# Mutating a nanobody against dihydroneopterin aldolase

The target was dihydroneopterin aldolase from Neomegalonema.

Target sequence: MTEVQNEYTRILIRDLQISASIGVYHHEKLAFQPILVNIELTLGPDLQARPAVFVPAKMRKQDREYADVVCYASVCEQVERLARDRHTELVETLVEAIAELCLSDGRVEAVRVRVEKTAAVPRARAVGAEILRRRKRV

Starting nanobody, numbered sequentially: EVQLVESGGGQVETGGSLRLSCQASGSISSILSMAWFRQRPGKEREFVATIIMIIDSTTYGSSVKGRFTISRDNAKSTVYLQMNSLKPEDTAVYYCYAILRDDESWGQGTQVTVSS

Predicted structure:
Amino acid sequence: MTEVQNEYTRILIRDLQISASIGVYHHEKLAFQPILVNIELTLGPDLQARPAVFVPAKMRKQDREYADVVCYASVCEQVERLARDRHTELVETLVEAIAELCLSDGRVEAVRVRVEKTAAVPRARAVGAEILRRRKRV
Amino acid sequence: EVQLVESGGGQVETGGSLRLSCQASGSISSILSMAWFRQRPGKEREFVATIIMIIDSTTYGSSVKGRFTISRDNAKSTVYLQMNSLKPEDTAVYYCYAILRDDESWGQGTQVTVSS
């Protein structure tokens, strides 16, 4: 008997453009370069009982529905901060860091993260890495 | 696994301050974030504050923003909640919470009582 597990919400960030501090080469450490970030968050069923990281900057006292919603603007802002406020050498390292950031919100059950440099290889539209991480349970 | 021990709760008058501490022990290198929740009388447990380890960023519930500050001391594996300008509405049991890569952990809670 197939159990229907279709009760999930996925939050999508598509083609988030960031000027990031990233790369192993000396010139990359001196200046920002463009990256493209794609994120898919899969939310678990019990949002109210979980620590929330991505919440709206302003919320009325009675706005409990905002507490149930993962704020994609907050995701974008915090990802941008992560990519800009420190230098990351490898794209793979930034991908892992973004995944850990997303999983820091207890409402997130899984995250897919892709980071692409769009100006690093002239003949390639983009180069980068992508991972899928799921919250493990003991 | 991670164990969390809260301290610093107690009674204080309206307008006063308290500082809560949450010390983590065990497999602490796997902690992604730490948070404070509270449960006010007759209410469901609600979010108070979170600190994200990787970017050292903080997020607050709307009812405490501007009055409460979450911070950490990496050397002591401790997270703090500085509570200023306390109101009777802040009376609650305050819980420390940690998200790990593969688990989660709650503290036992500490009572904060704000008298008129």

Every structure and binding outcome here was predicted by a model rather than measured.

## L32Y + I52V + M53I

In the nanobody's CDR1, L32 lay against E100, L103 and S104 of a target helix. In CDR2, I52 touched the target's V53, L101 and S104, while M53 had no stable contact.

The model rated this candidate far more likely to bind, and it became the parent. Y32 covered the same helical patch, V52 kept V53 and S104, and I53 stayed uninvolved. The nanobody's Y97 also gained a hydrogen bond to target R50. A broad ring beside a trimmed neighbor may have fitted the helix better, though no mutation could be credited individually.

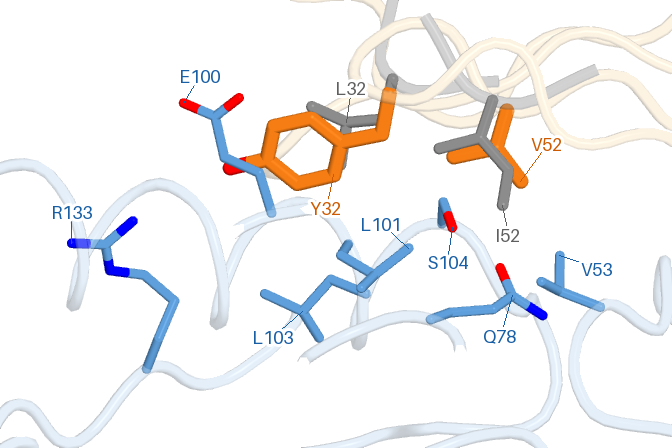
L32Y and I52V near target V53, E100, L103 and S104, with old side chains gray, new ones orange and target residues blue. Only one of the repeated predictions is pictured each time, with dashes for its possible hydrogen bonds; the text goes by what most predictions agree on, which may be fewer bonds.

## T50K + S57D + R101Q

The parent's T50 grazed target residues P51, A52 and V53, and its S57 hydrogen-bonded to Q78. R101, in CDR3, rested against the target's similarly charged R133.

Binding became far less likely by the model, which found no reliable placement for the nanobody. Relieving charge repulsion can help, but a long, charged lysine beside the target's nonpolar loop residues may have outweighed any benefit.

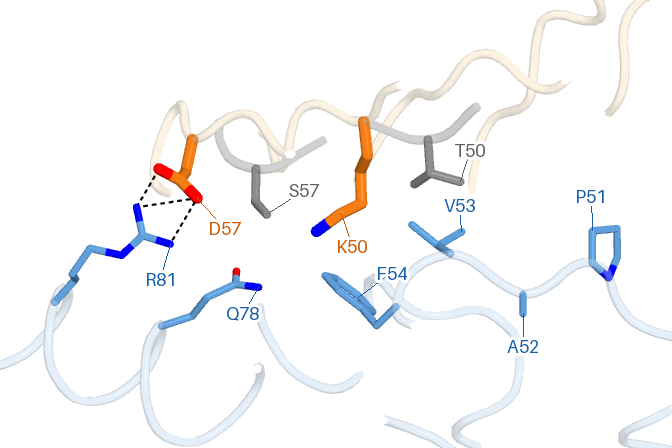
T50K and S57D with target P51, A52, V53 and Q78.

## A35K + S57L + L100H

Nanobody A35 sat against the target's P51, S57 bonded to Q78, and L100 brushed R135.

This candidate was predicted to be much less likely to bind and had no convincing pose. Lysine may have crowded the proline, and leucine could not supply serine's side-chain hydrogen bond.

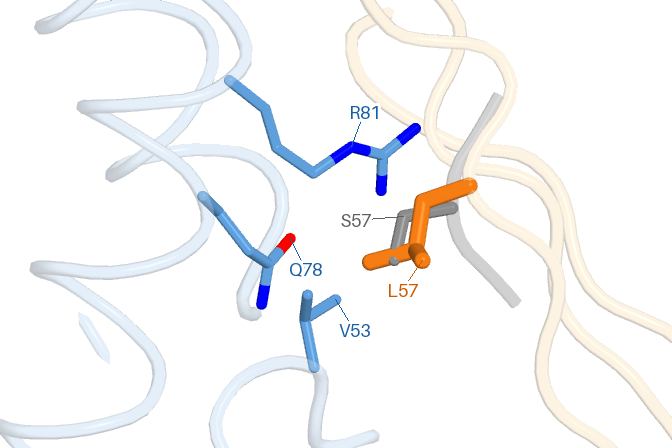
S57L beside target V53, Q78 and R81.

## I99L

I99, in the nanobody's CDR3, leaned on the target's P51.

Moving just one methyl branch left the design far less likely to bind in the model, with no trustworthy pose. The contacts did not explain such a large response, and the parent was retained.

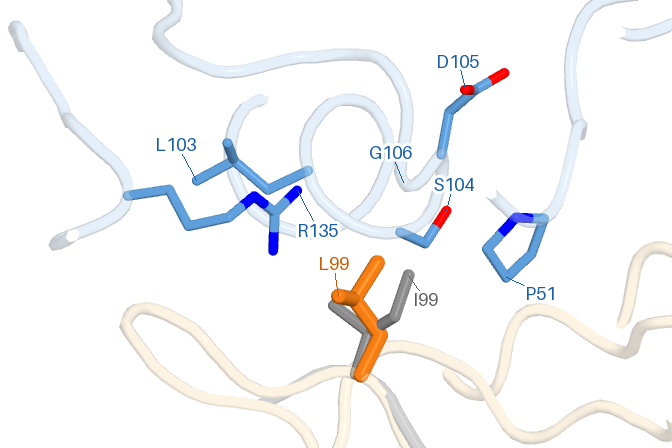
I99L overlaid on the parent's pose, near target P51, S104 and R135.

## Y32F + R101F + D102Q

The parent's Y32 covered the target helix at E100, L103 and S104. Its R101 lay against target R133, and D102 against K136.

The predicted chance of binding fell sharply, and the model could not place the candidate with confidence. Losing tyrosine's hydroxyl or the negative charge beside K136 might have mattered, but the effects could not be separated.

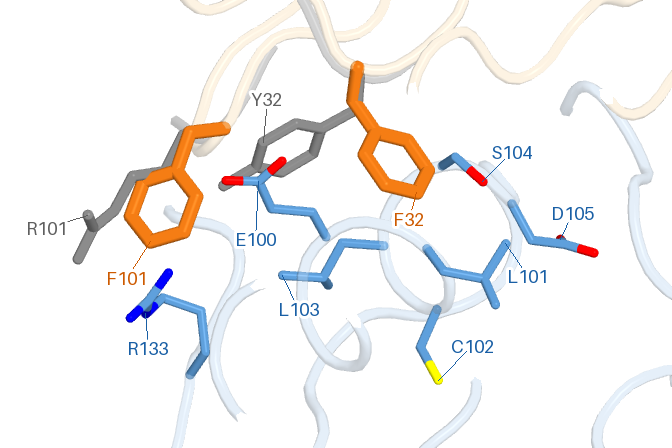
Y32F and R101F overlaid on the parent's pose, near target E100, L103, S104 and R133.

## D56G

D56, in the nanobody's CDR2, made no lasting contact with the target.

With glycine there, the model judged the design more likely to bind, making it the new parent. G56 made no contact either, and the bond from nanobody Y97 to target R50 disappeared. The benefit was presumably indirect: glycine permits backbone angles that other residues resist, which may have eased the loop carrying I54, I55 and S57.

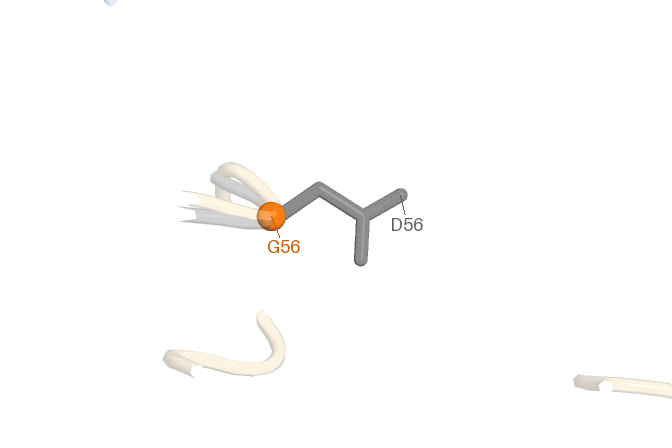
D56G, with no target residue close enough to be drawn.

## T59V + R101D + D102W

Nanobody T59 touched the target's A52 and V55 and hydrogen-bonded to the backbone of V53. R101 and D102 still lay beside target R133 and K136.

The combination came out far less likely to bind, with no dependable pose from the model. Valine resembles threonine in shape but lacks its hydroxyl, so a lost backbone contact was one plausible cause. An aspartate that might have attracted R133 did not rescue the set.

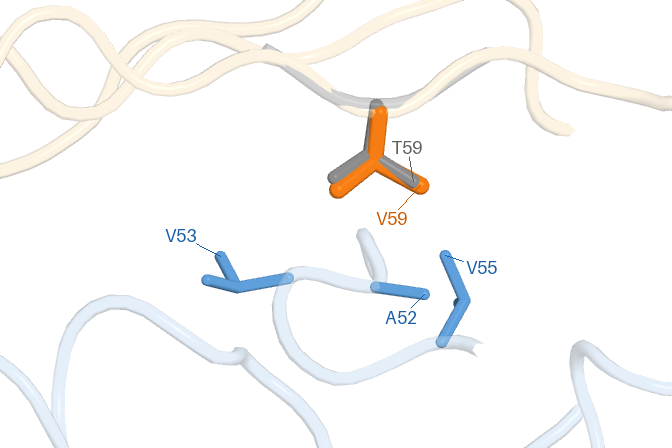
T59V overlaid on the parent's pose, beside target A52, V53 and V55.

## I54N + I55W + S57Y

The parent's I54 nestled among L82, A97, E100 and L101 on the target's helices. I55 touched Q78, L82 and L101, with its backbone bonded to R81, and S57 bonded to Q78.

The model considered binding much less likely and settled on no clear pose. Asparagine probably suited this largely hydrophobic patch poorly, while the added rings may have been too bulky.

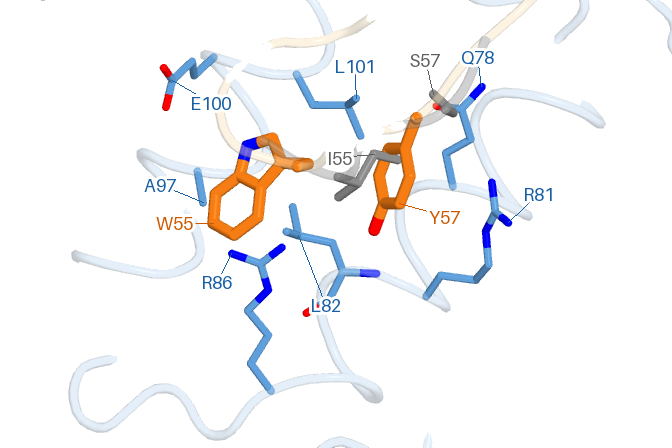
I55W and S57Y near target Q78, R81, L82 and L101.

## Y32M + I55L + D103K

Nanobody Y32 rested on target E100, L103 and S104, its backbone bonded to S104. I55 sat by Q78, L82 and L101, while D103 had no steady partner.

By the model, this candidate was far less likely to bind. The pose shifted, and none of the new residues held a contact. Nanobody F37 also lost target A49 and R50, and I54 lost E100. Hydrophobicity alone may have been insufficient at 32 and 55, although the charge reversal could also have been responsible.

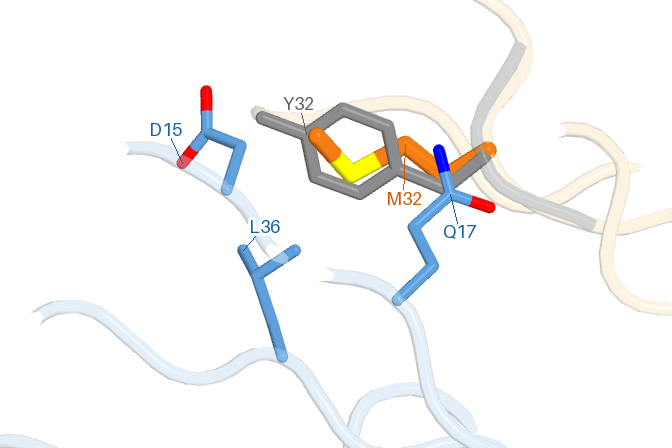
Y32M with the parent laid onto the candidate's pose, near target D15, Q17 and L36.

## I28T + Y32L + V52I

The nanobody's I28 had no persistent contact, Y32 lay along the target's E100, L103 and S104, and V52 touched V53 and S104.

Predicted binding became far less likely, and no reliable pose emerged. Positions 32 and 52 had reverted to their starting residues, which suggested that tyrosine, valine or both had contributed to the earlier gain, though I28T complicated the comparison.

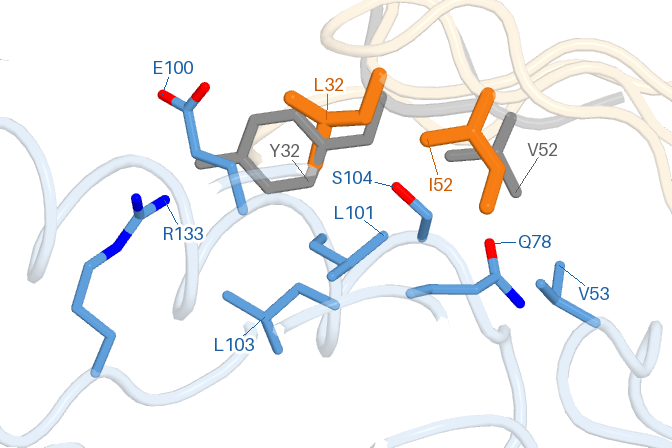
Y32L and V52I near target V53, E100, L101, L103 and S104.

## Y32F + I54R + I99K

The parent's Y32 and I54 both met the target helix around E100, with I54 also reaching L82, A97 and L101. I99 rested on target P51.

The model gave this candidate a much lower chance of binding and no credible pose. Putting charges on nonpolar surfaces was a likely cost, since charged groups resist giving up their surrounding water.

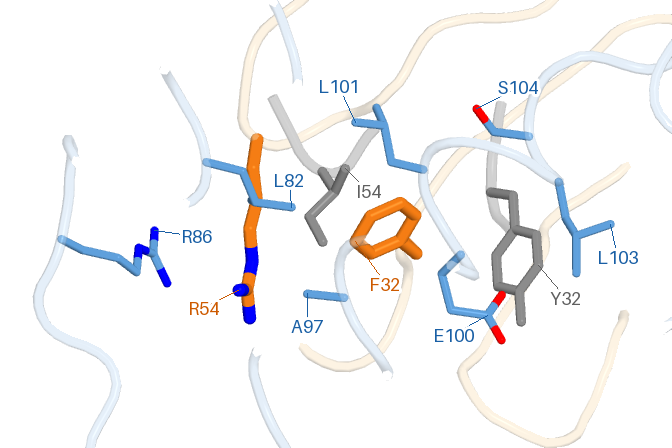
I54R and Y32F near target L82, A97, E100, L101 and S104.

## I55Y + S57R + L100K

Nanobody I55 lay against target Q78, L82 and L101, S57 bonded to Q78, and L100 skimmed R135.

These mutations made binding far less likely in the prediction, which left the pose unresolved. Tyrosine may have overfilled the space at 55, and the new positive charges could have been repelled by the target's R81 and R135.

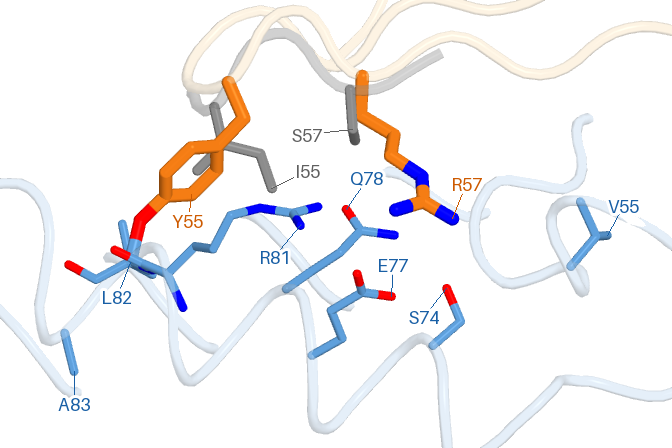
I55Y and S57R near target Q78, R81 and L82.

## T50F

The parent's T50 made only glancing contact with the target loop at P51, A52 and V53.

Phenylalanine left the nanobody far less likely to bind, according to the model. F50 did press against target P51 and V53, but the pose moved: nanobody A35 lost P51, and F37 lost A49 and R50. The ring apparently displaced the loop from its other partners, so light contact had not meant spare room.

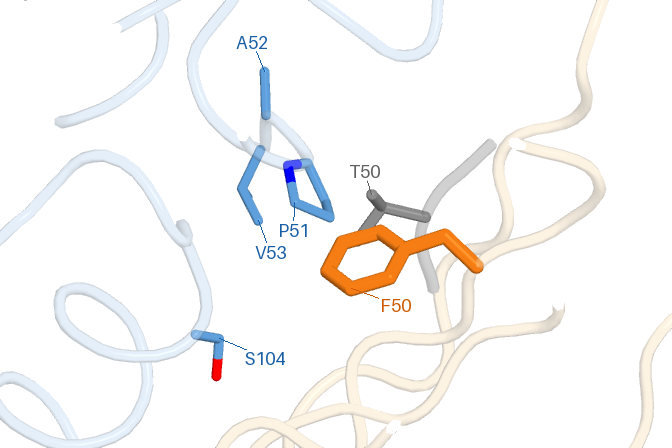
T50F beside target P51, A52, V53 and S104.

## I28T + Y97F + I99L

Nanobody I28 had no regular contact, while Y97 and I99 both lay against the target's P51.

The model found this candidate more likely to bind, and all three mutations were kept. T28 remained uninvolved, F97 stayed on P51, and L99 reached P51, S104 and R135. The backbones of nanobody L100 and R101 gained hydrogen bonds to target R135, and D102 bonded to the backbone of K136, though A35 lost P51.

CDR3 seemed to have settled closer to the target's tail. Because I99L alone had hurt the prediction earlier, its effect probably depended on Y97F, I28T or the intervening D56G.

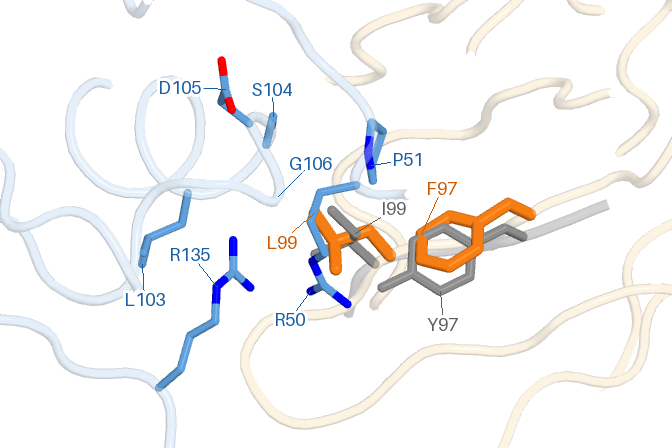
I99L and Y97F near target R50, P51, S104 and R135.

## Y32D + S33R + L100A

The parent's Y32 covered target E100, L103 and S104, and S33 hydrogen-bonded to the backbone of S104. L100 bonded to R135 through its own backbone.

Binding was much less likely by the model, with no confident placement. Aspartate may have been repelled by target E100, and arginine was probably too large for serine's close approach to the helix.

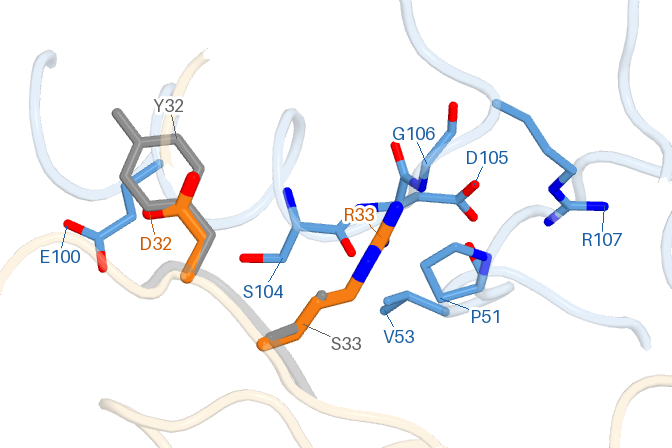
S33R and Y32D overlaid on the parent's pose, near target E100, S104 and D105.

## The final design

The best design carried I28T + L32Y + I52V + M53I + D56G + Y97F + I99L. The model gave it a confident interface and rated it far more likely to bind than the starting nanobody.

Final sequence: EVQLVESGGGQVETGGSLRLSCQASGSTSSIYSMAWFRQRPGKEREFVATIVIIIGSTTYGSSVKGRFTISRDNAKSTVYLQMNSLKPEDTAVYYCFALLRDDESWGQGTQVTVSS

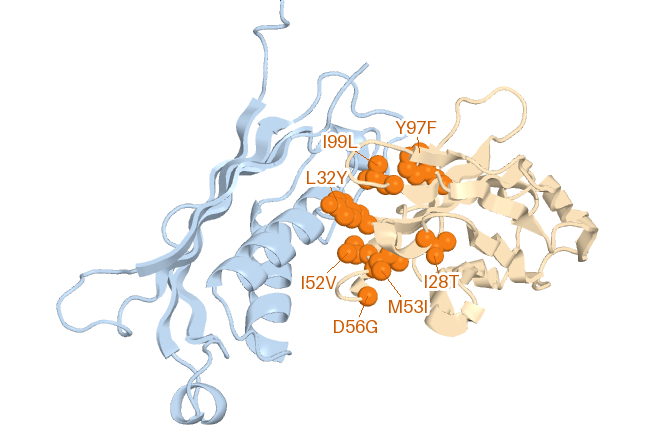
The final complex, with the target pale blue, the nanobody pale orange and its mutated side chains as orange spheres.

## What the target wants

On the target's helices, the predictions favored nanobody Y32 over E100, L103 and S104, a compact V52 against S104 and V53, and branched hydrophobic I54 and I55 against L82 and L101. Small hydroxyl residues supplied hydrogen bonds: nanobody S33 to target S104, S57 to Q78, and T59 to V53. Glycine was preferred to aspartate at nanobody position 56, despite making no contact.

Around target P51, the model favored nonpolar F37, F97 and L99 from the nanobody, with L99 succeeding only in combination, and a small threonine at 50. Nanobody residues 100 to 102 hydrogen-bonded along the target's R134 to K136, and nanobody E104 formed a salt bridge with target R50.

The predictions argued against bulk at nanobody position 50. More tentatively, since these mutations came in groups, they disfavored charges at 35, 54 and 99, aromatic rings at 55, and replacing Y32 or the small hydrogen-bonding residues.